# Fitting a minibinder to a Lachnospiraceae helix-turn-helix protein

A tyrosine stands near the end of a helix, with a glutamate beside it and a proline-bearing loop just beyond. It is the landmark of a site on our target, a helix-turn-helix domain-containing protein from Lachnospiraceae. The structures and binding effects described here all come from computation, and none from laboratory measurement.

Target sequence: MKSFRETYESLKKGQRDATIAAKANLHKSTLSRIKNEVIPPKRDYLWSLAMALELTMDETDELFSSCGLCMASQYHLTDLEKEREDIIKECISAGKYSVVELDIRLYEAGYQPLGNKGTK

Starting binder, 91 residues: DEEEEEEDNEKIQRILRRFDENDGEVSEEVAEEFMELIERQMNRFMKKYKSRSKGKGKAKKDFGKQLIKRLMNQYEQYLDIAKEARKKLKN

Structure prediction before any mutation:
């Protein structure tokens, strides 16, 4: 079973960590700590990385699974949190990988932008 | 205005790809163009969303402040990439 680091490195496809962190709107130290398994990634971190790495839905699910998370079935999420994540999934499915535009779309729909304190 | 925003976004993405393709090495002119594009977008978003965060309910106002903070932080990271590229050219 692949670790998160092995999965991330495989999906990174030669992109630089600094560019990925910038596109994901994550601090470089946060990305490093996630890669080295110092902190477990939160759902919003994984969504941000999926956007920055321009992943398909299957690749995104692989990334979540590498952390022991389930992209699709999160029974502890409220209905509002599920609706918010539906917007994120729509962007990935449509190949719209701008974190800036996703943050704006979430805000305009009345949801919290992506953040360091994502849903549990 | 929206057409200019979209054109600037497309240029930003194109330059980011060039940074990856060239291992962070681009001409000084490209780095300066990138920084100007970023500053223009930062100003555009500050103007657009700072005023819209007023007059709404407490939750929406808080989300607006979070949005502005995130947009500025992301574009500041892009500026750092451009600055690093300029340092490489001088070495």
């Amino acid at each position: 079973m692949k670790s998160f680091r092995e999965t991330y490195e495989s999906l990174k496809k030669g992109q630089r960590d600094a560019t990925i962190a910038a596109k994901a709107n994550l601090h470089k130290s946060t990305l490093s700590r996630i890669k080295n398994e110092v902190i477990p990634p939160k759902r919003d971190y994984l969504w941000s990385l999926a956007m920055a790495l321009e992943l398909t839905m299957d690749e995104t699910d692989e990334l979540f699974s590498s952390c022991g998370l389930c992209m699709a079935s999160q029974y502890h999420l409220t209905d509002l949190e599920k609706e918010r994540e539906d917007i994120i999934k729509e962007c990935i499915s449509a190949g719209k990988y701008s974190v800036v535009e996703l943050d704006i779309r979430l805000y305009e729909a009345g949801y919290q932008p992506l953040g360091n304190k994502g849903t549990k | 205005d929206e057409e200019e925003e979209e054109e600037d976004n497309e240029k930003i993405q194109r330059i980011l790809r060039r940074f990856d393709e060239n291992d962070g090495e681009v001409s000084e002119e490209v780095a300066e163009e990138f920084m100007e594009l970023i500053e223009r977008q930062m100003n555009r978003f500050m103007k657009k969303y700072k005023s819209r965060s007023k007059g709404k309910g407490k939750a929406k106002k808080d989300f607006g402040k979070q949005l502005i903070k995130r947009l500025m932080n992301q574009y500041e990271q892009y500026l750092d990439i451009a600055k690093e590229a300029r340092k490489k050219l001088k070495n």

The binder's third helix makes most of the starting contacts, running from that tyrosine, the target's Tyr107, past its Val100 to its Asn25 and Ala22. Each mutant is built on the incumbent, the best design so far, and compared with it. Substitutions are always in the binder and carry forward only when the mutant becomes the incumbent.

## 1. K60A+Q74T

The binder's Lys60 lies against the target's Tyr107 and hydrogen-bonds to its backbone. Its Gln74 bonds to the target's backbone at Ala22 and Lys23. What happens when both are shortened?

Prediction: The mutant ranks lower. Ala60 only grazes the tyrosine, and Thr74 bonds to the target's Asn25 instead. Losing backbone hydrogen bonds at both positions may be the cost.

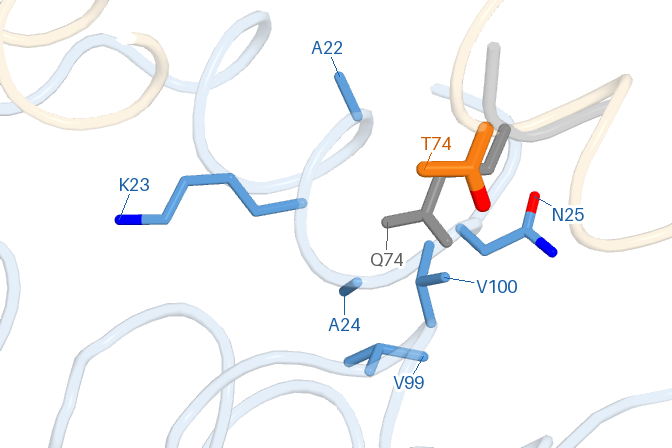
Q74T, with the old side chain in gray, the new one in orange and target residues, including Ala22, Lys23 and Asn25, in blue. Each close-up shows one of several predicted models, with close polar atoms joined by dashes; some don't hold up in repeat predictions, and the text doesn't count them.

## 2. F63H+Q66N

The binder's Phe63 covers the target's Tyr107 and the loop from Gly110 to Pro113, while its Gln66 hydrogen-bonds to that loop's Gln112. How do histidine and asparagine compare?

Prediction: The ranking is about level. His63 gives up Pro113 but bonds to Gln112 and the Gly110 backbone, and Asn66 keeps the Gln112 bond. Extra hydrogen bonds may merely repay the cost of displacing water.

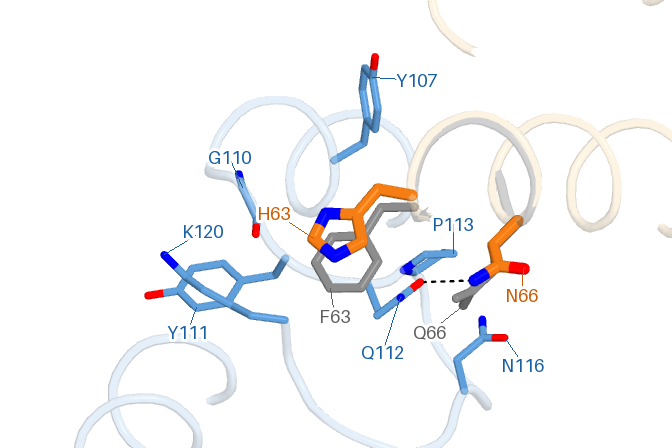
F63H+Q66N beside the target's Tyr107 and Gly110 through Pro113.

## 3. F63Y

Does a hydroxyl matter on the binder's Phe63, the ring covering the target's Tyr107 and neighboring loop?

Prediction: By the model, binding is about as likely as before. Tyr63 touches the same residues, and its hydroxyl finds no target partner.

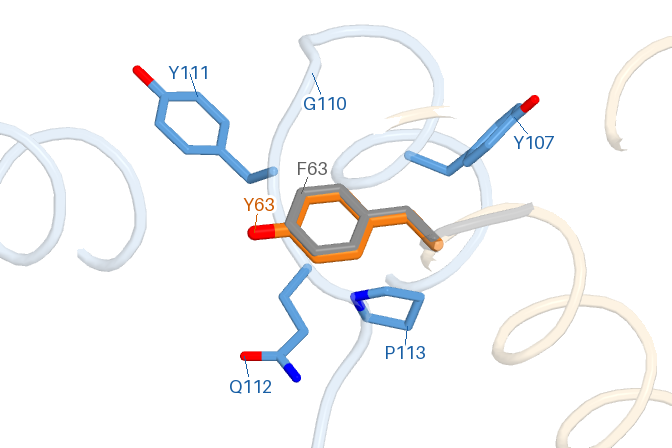
F63Y with the target's Tyr107, Tyr111 and Gln112.

## 4. F63S+Y75W

The binder's Phe63 spans the target's Tyr107 and loop, and its Tyr75 leans on the target's Val100. What if one shrinks and the other grows?

Prediction: This mutant is less likely to bind, by the model. Ser63 reaches only Tyr107, the binder's Gln66 also leaves the loop, and Trp75 scarcely meets Val100. Either loss of coverage could be responsible.

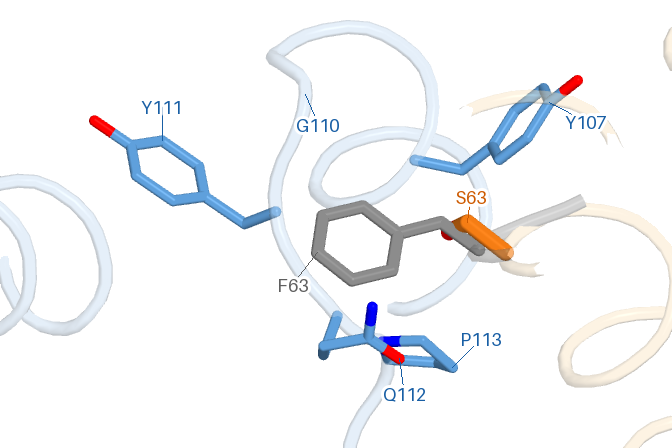
F63S near the target's Tyr107 and Gly110 through Pro113.

## 5. D20E+R70I

The binder's Asp20 hydrogen-bonds to the target's Thr19. Its Arg70 forms a salt bridge with the target's Asp103 and bonds to the Leu114 backbone. What do glutamate and isoleucine do here?

Prediction: The rank hardly moves. Ile70 loses both links and settles against the target's Pro113 and Gly115, while Glu20 adds a salt bridge to the target's Arg16. The changes may offset each other, or neither may matter much.

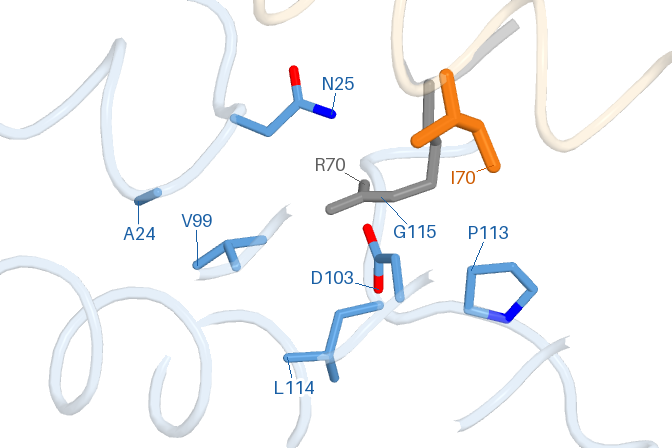
R70I among the target's Asn25, Asp103, Pro113 and Gly115.

## 6. R52K+L71P

The binder's Arg52 only brushes the target's Tyr107 and Glu108, and its Leu71 rests on the target's Val100. How do lysine and proline fare?

Prediction: The pair ranks lower, although Lys52 gains a salt bridge with Glu108 and Pro71 still touches Val100. Proline cannot donate the backbone hydrogen bond a helix needs, so strain in the third helix is a plausible cause.

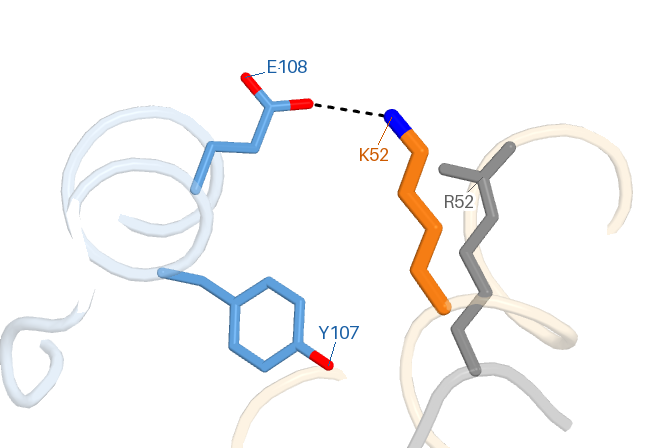
R52K beside the target's Tyr107 and Glu108.

## 7. D20A

The binder's Asp20 touches the target's Thr19 and hydrogen-bonds to it. What follows from trimming it to a methyl group?

Prediction: By the model, the mutant is more likely to bind, and it becomes the incumbent. Ala20 nestles against the target's Gln15 and Thr19, and the binder's Gln13 and Arg17 now reach the target's Ser98 and Glu54. Alanine favors helices and has no charge to bury, which may help the first helix settle.

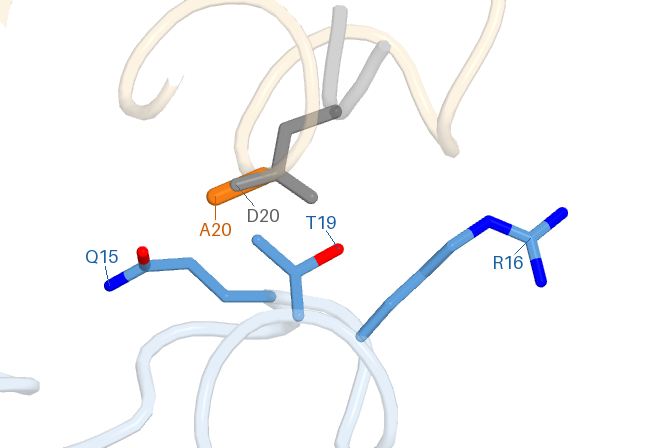
D20A with the target's Gln15, Arg16 and Thr19.

## 8. R17E+F63Y

The binder's Arg17 makes a salt bridge with the target's Glu54, and its Phe63 still covers the target's Tyr107 and loop. What does a charge reversal plus a hydroxyl do?

Prediction: It ranks lower. Glu17 has no lasting target contact, whereas Tyr63 keeps all the ring's partners. F63Y alone was neutral earlier, which points to the broken salt bridge.

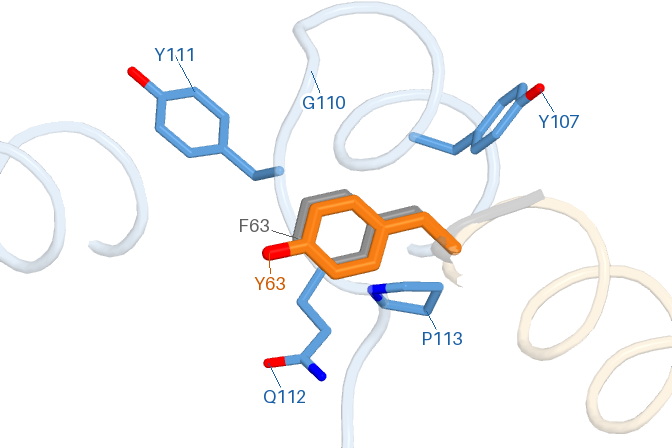
F63Y against the target's Tyr107 and Gly110 through Pro113.

## 9. A20R+I81V

The binder's Ala20 and Ile81 both touch the target's Thr19, and Ile81 also meets its Ala22. What if the first grows and the second shrinks?

Prediction: The mutant ranks far lower. Arg20 forms a salt bridge with the target's Glu54 but leaves Thr19, while Val81 hardly reaches the target. Together they seem to loosen the fit around Thr19, though the blame cannot be divided.

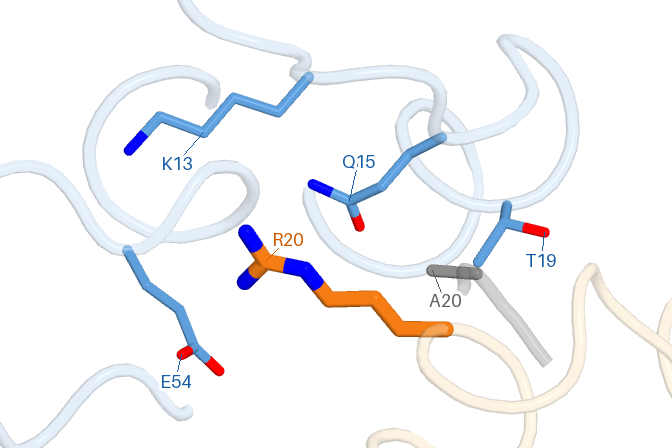
A20R with the target's Gln15, Thr19 and Glu54.

## 10. Q74D

The binder's Gln74 bonds to the target's backbone at Ala22 and Lys23 and touches its Asn25, Val99 and Val100. How does aspartate compare?

Prediction: Binding is far less likely, by the model. Asp74 still touches Asn25 and Val100, but both hydrogen bonds vanish. Like threonine earlier, it probably falls short of the backbone, and unlike glutamine it has no amide to donate to carbonyl oxygens.

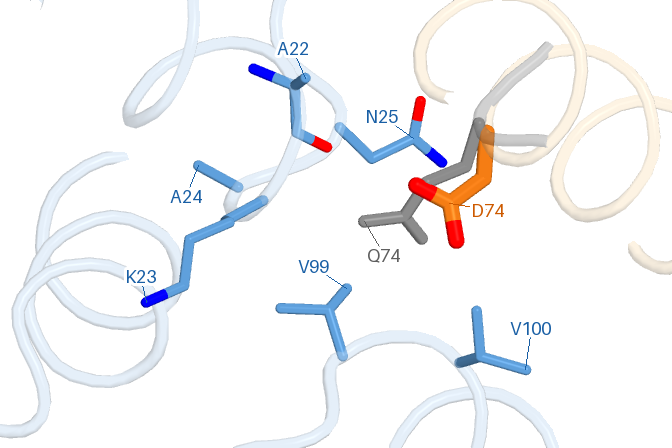
Q74D among the target's Ala22, Lys23, Asn25 and Val100.

## 11. G24N

Gly24, in a binder loop, just skims the target's Arg16. Does adding a side chain matter?

Prediction: The ranking is essentially unchanged. Asn24 makes no consistent contact, suggesting that this position lies outside the working interface.

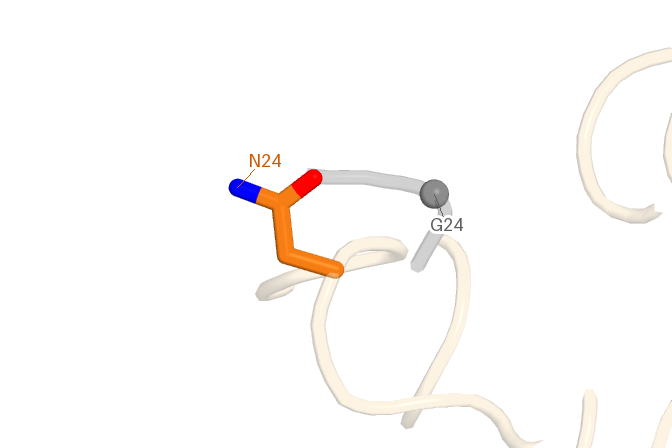
G24N, with the old binder overlaid on the new pose and no target residue near enough to draw.

## 12. D23W+F63L

Asp23, in the same binder loop, hardly meets the target's Arg16, while the binder's Phe63 covers the target's Tyr107 and loop. What do tryptophan and leucine bring?

Prediction: The mutant ranks higher and takes over as incumbent. Trp23 lies against Arg16, and Leu63 keeps every partner except Pro113. The binder's Arg52 and Glu84 gain salt bridges with the target's Glu108 and Arg16. An indole ring suits arginine's flat, charged tip, but neither substitution is tested alone.

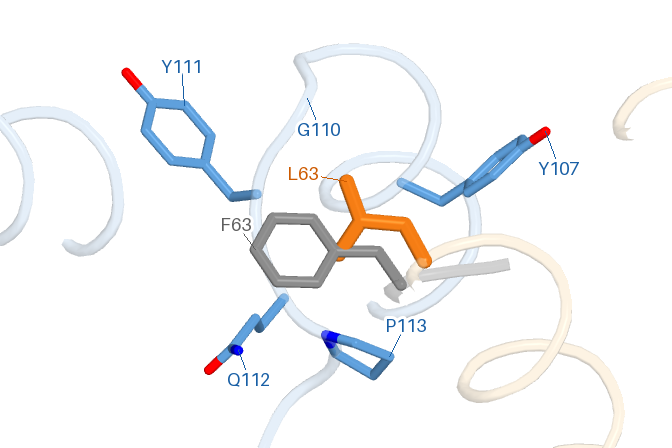
F63L with the target's Tyr107, Gly110, Tyr111 and Gln112.

## 13. N9Y+A20D

The binder's Asn9 hydrogen-bonds to the target's Glu101, and its Ala20 sits against the target's Gln15 and Thr19. What comes of tyrosine at one and the original aspartate at the other?

Prediction: The design ranks lower. Tyr9 shifts to the target's Tyr97 and Ser98. Asp20 bonds to Thr19 and the target's Arg16 backbone, but the binder's Arg17 loses its salt bridge. This fits the earlier preference for alanine, though N9Y may contribute.

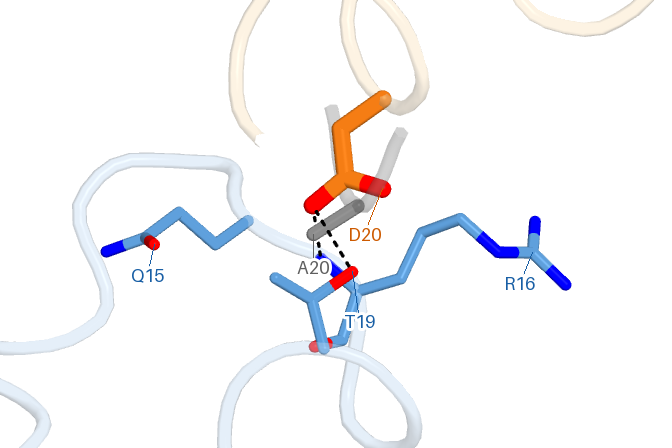
A20D near the target's Gln15, Arg16 and Thr19, with the old binder overlaid on the new pose.

## 14. K60Q+Y78F

The binder's Lys60 bonds to the target's Tyr107 backbone, and its Tyr78 rests on the target's Ala22. What is the effect of removing a charge and a hydroxyl?

Prediction: The two designs rank about equally. Gln60 still hydrogen-bonds to Tyr107, and Phe78 still covers Ala22, so neither group appears essential.

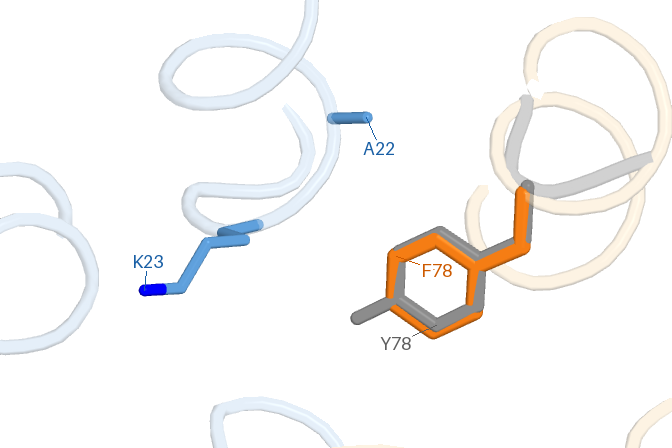
Y78F beside the target's Ala22 and Lys23.

## 15. K60Q+N73Q

The binder's Lys60 and Asn73 hydrogen-bond to the target's Tyr107 backbone and Asn25, respectively. How does glutamine serve at both?

Prediction: The modelled chance of binding stays about the same. Gln60 preserves the backbone bond, while Gln73 drifts almost clear of Asn25, whose bond to this position seems dispensable.

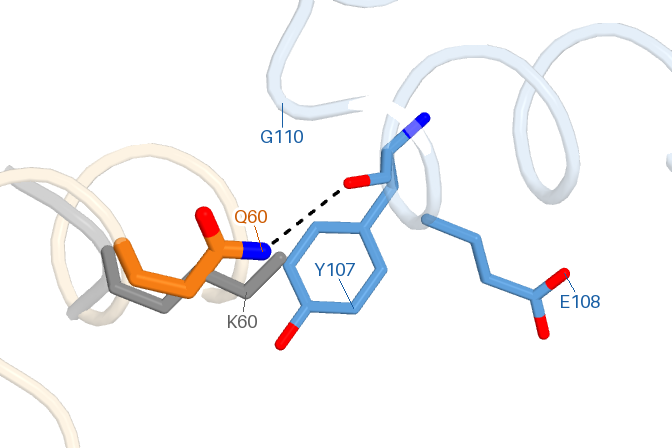
K60Q with the target's Tyr107, Glu108 and Gly110.

## 16. E6K+L71I

The binder's Glu6 has no regular target partner, and its Leu71 rests on the target's Val100. What do lysine and isoleucine change?

Prediction: By the model, this mutant is more likely to bind, making it the incumbent. The contacts do not explain why: Lys6 has no regular partner either, and Ile71 touches the same valine. Lysine might ease repulsion between the binder's acidic beginning and the target's Glu101, or isoleucine might fit better.

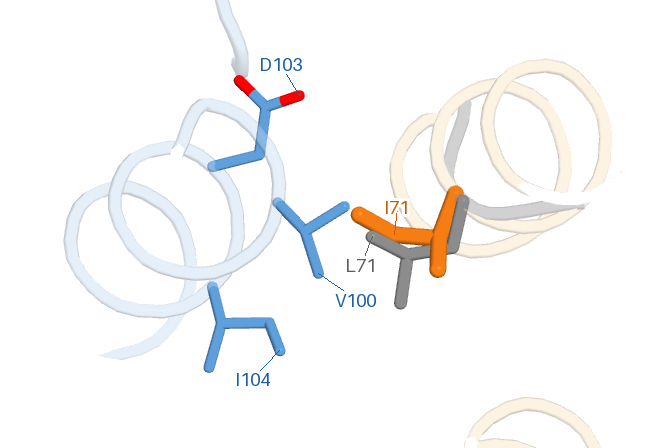
L71I near the target's Val100, Asp103 and Ile104.

## 17. Y75S+E84R

The binder's Tyr75 leans on the target's Val100, and its Glu84 forms a salt bridge with the target's Arg16. How do serine and arginine fare?

Prediction: They rank far lower. Ser75 loses Val100, as does the binder's Ile71. Arg84 gives up the salt bridge and sits near the target's similarly charged Lys28. Lost hydrophobic cover and charge repulsion could both contribute.

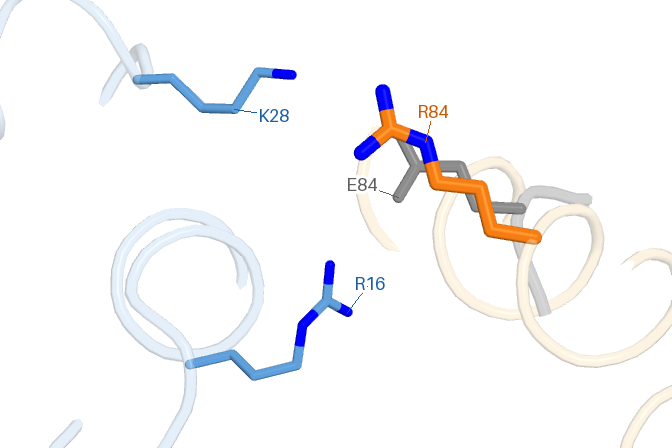
E84R with the target's Arg16 and Lys28.

## 18. Q66V

The binder's Gln66 now only skirts the target's Gln112 and Pro113. Does a small hydrophobic residue make a difference?

Prediction: The rank holds roughly steady. Val66 makes contact with Pro113, apparently too little to matter.

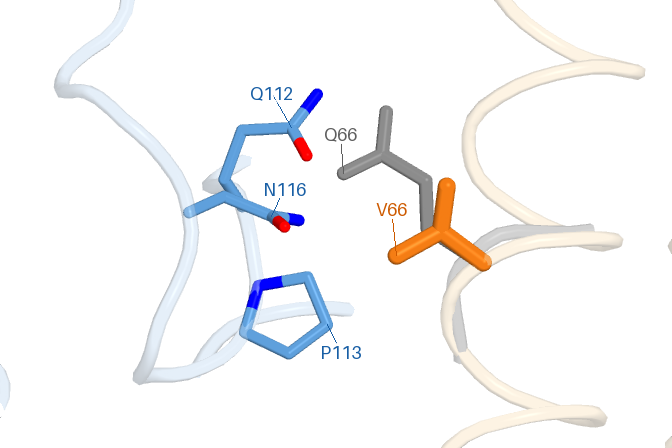
Q66V beside the target's Gln112 and Pro113.

## 19. Y49F+G64L

The binder's Tyr49 touches the target's Tyr107 and hydrogen-bonds to its Glu108, while the binder's Gly64 scarcely reaches Tyr107. What if both become more hydrophobic?

Prediction: The mutant ranks alongside the incumbent. Phe49 keeps Tyr107 but loses the hydrogen bond, and Leu64 now meets Tyr107 too. These effects may cancel, or both may be small.

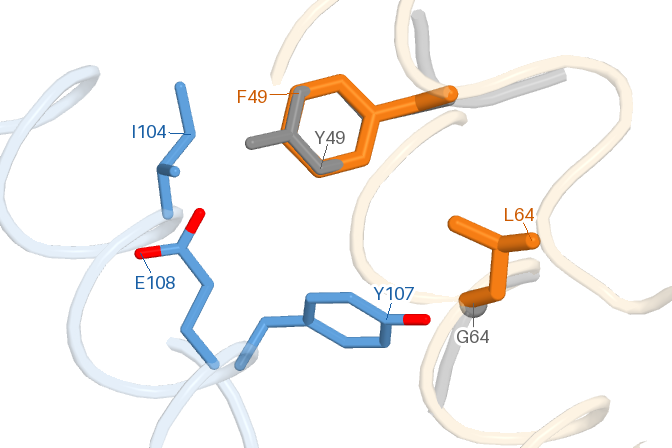
Y49F+G64L with the target's Ile104, Tyr107 and Glu108.

## The final design

The best design is mutant 16, carrying E6K+D20A+D23W+F63L+L71I. It ranks far higher than the start, and its interface is predicted with confidence.

Final sequence: DEEEEKEDNEKIQRILRRFAENWGEVSEEVAEEFMELIERQMNRFMKKYKSRSKGKGKAKKDLGKQLIKRIMNQYEQYLDIAKEARKKLKN

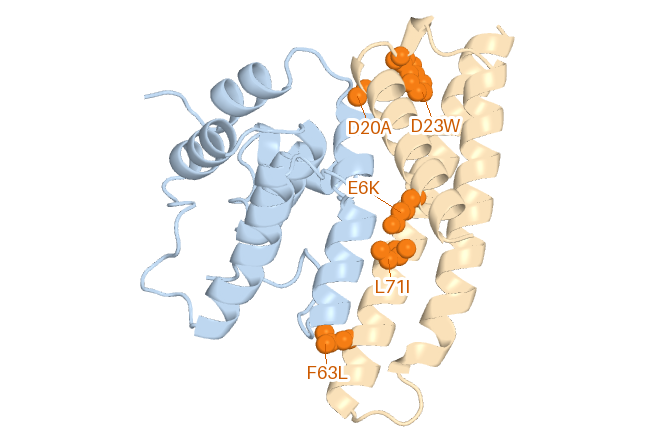
The final complex, with the target in pale blue, the binder in pale orange and side chains that differ from the start as orange spheres.

## What this target wants

The predictions favor hydrophobic cover along the target's Val100, Ile104 and Tyr107, supplied by the binder's Phe45, Tyr49, Leu67, Ile71 and Tyr75. Binder position 63 takes leucine or a ring against Tyr107 and its loop, and position 60 suits a long hydrogen-bond donor such as lysine or glutamine.

Around the target's Thr19 and Ala22, they favor alanine at binder position 20, keeping Ile81, and especially Gln74, whose amide reaches the target's backbone. Complementary charges flank this region: the binder's Arg17 faces the target's Glu54, and its Glu84 joins Trp23 at the target's Arg16. Binder positions 24, 66 and 73 look tolerant.

The clearest thing to avoid is aspartate at binder position 74. Paired substitutions also argue against charge reversals at 17 or 84, arginine or aspartate at 20, proline at 71, and serine at 63 or 75. A new salt bridge or hydrogen bond does not by itself promise better predicted binding, since several appear in mutants that rank level or lower.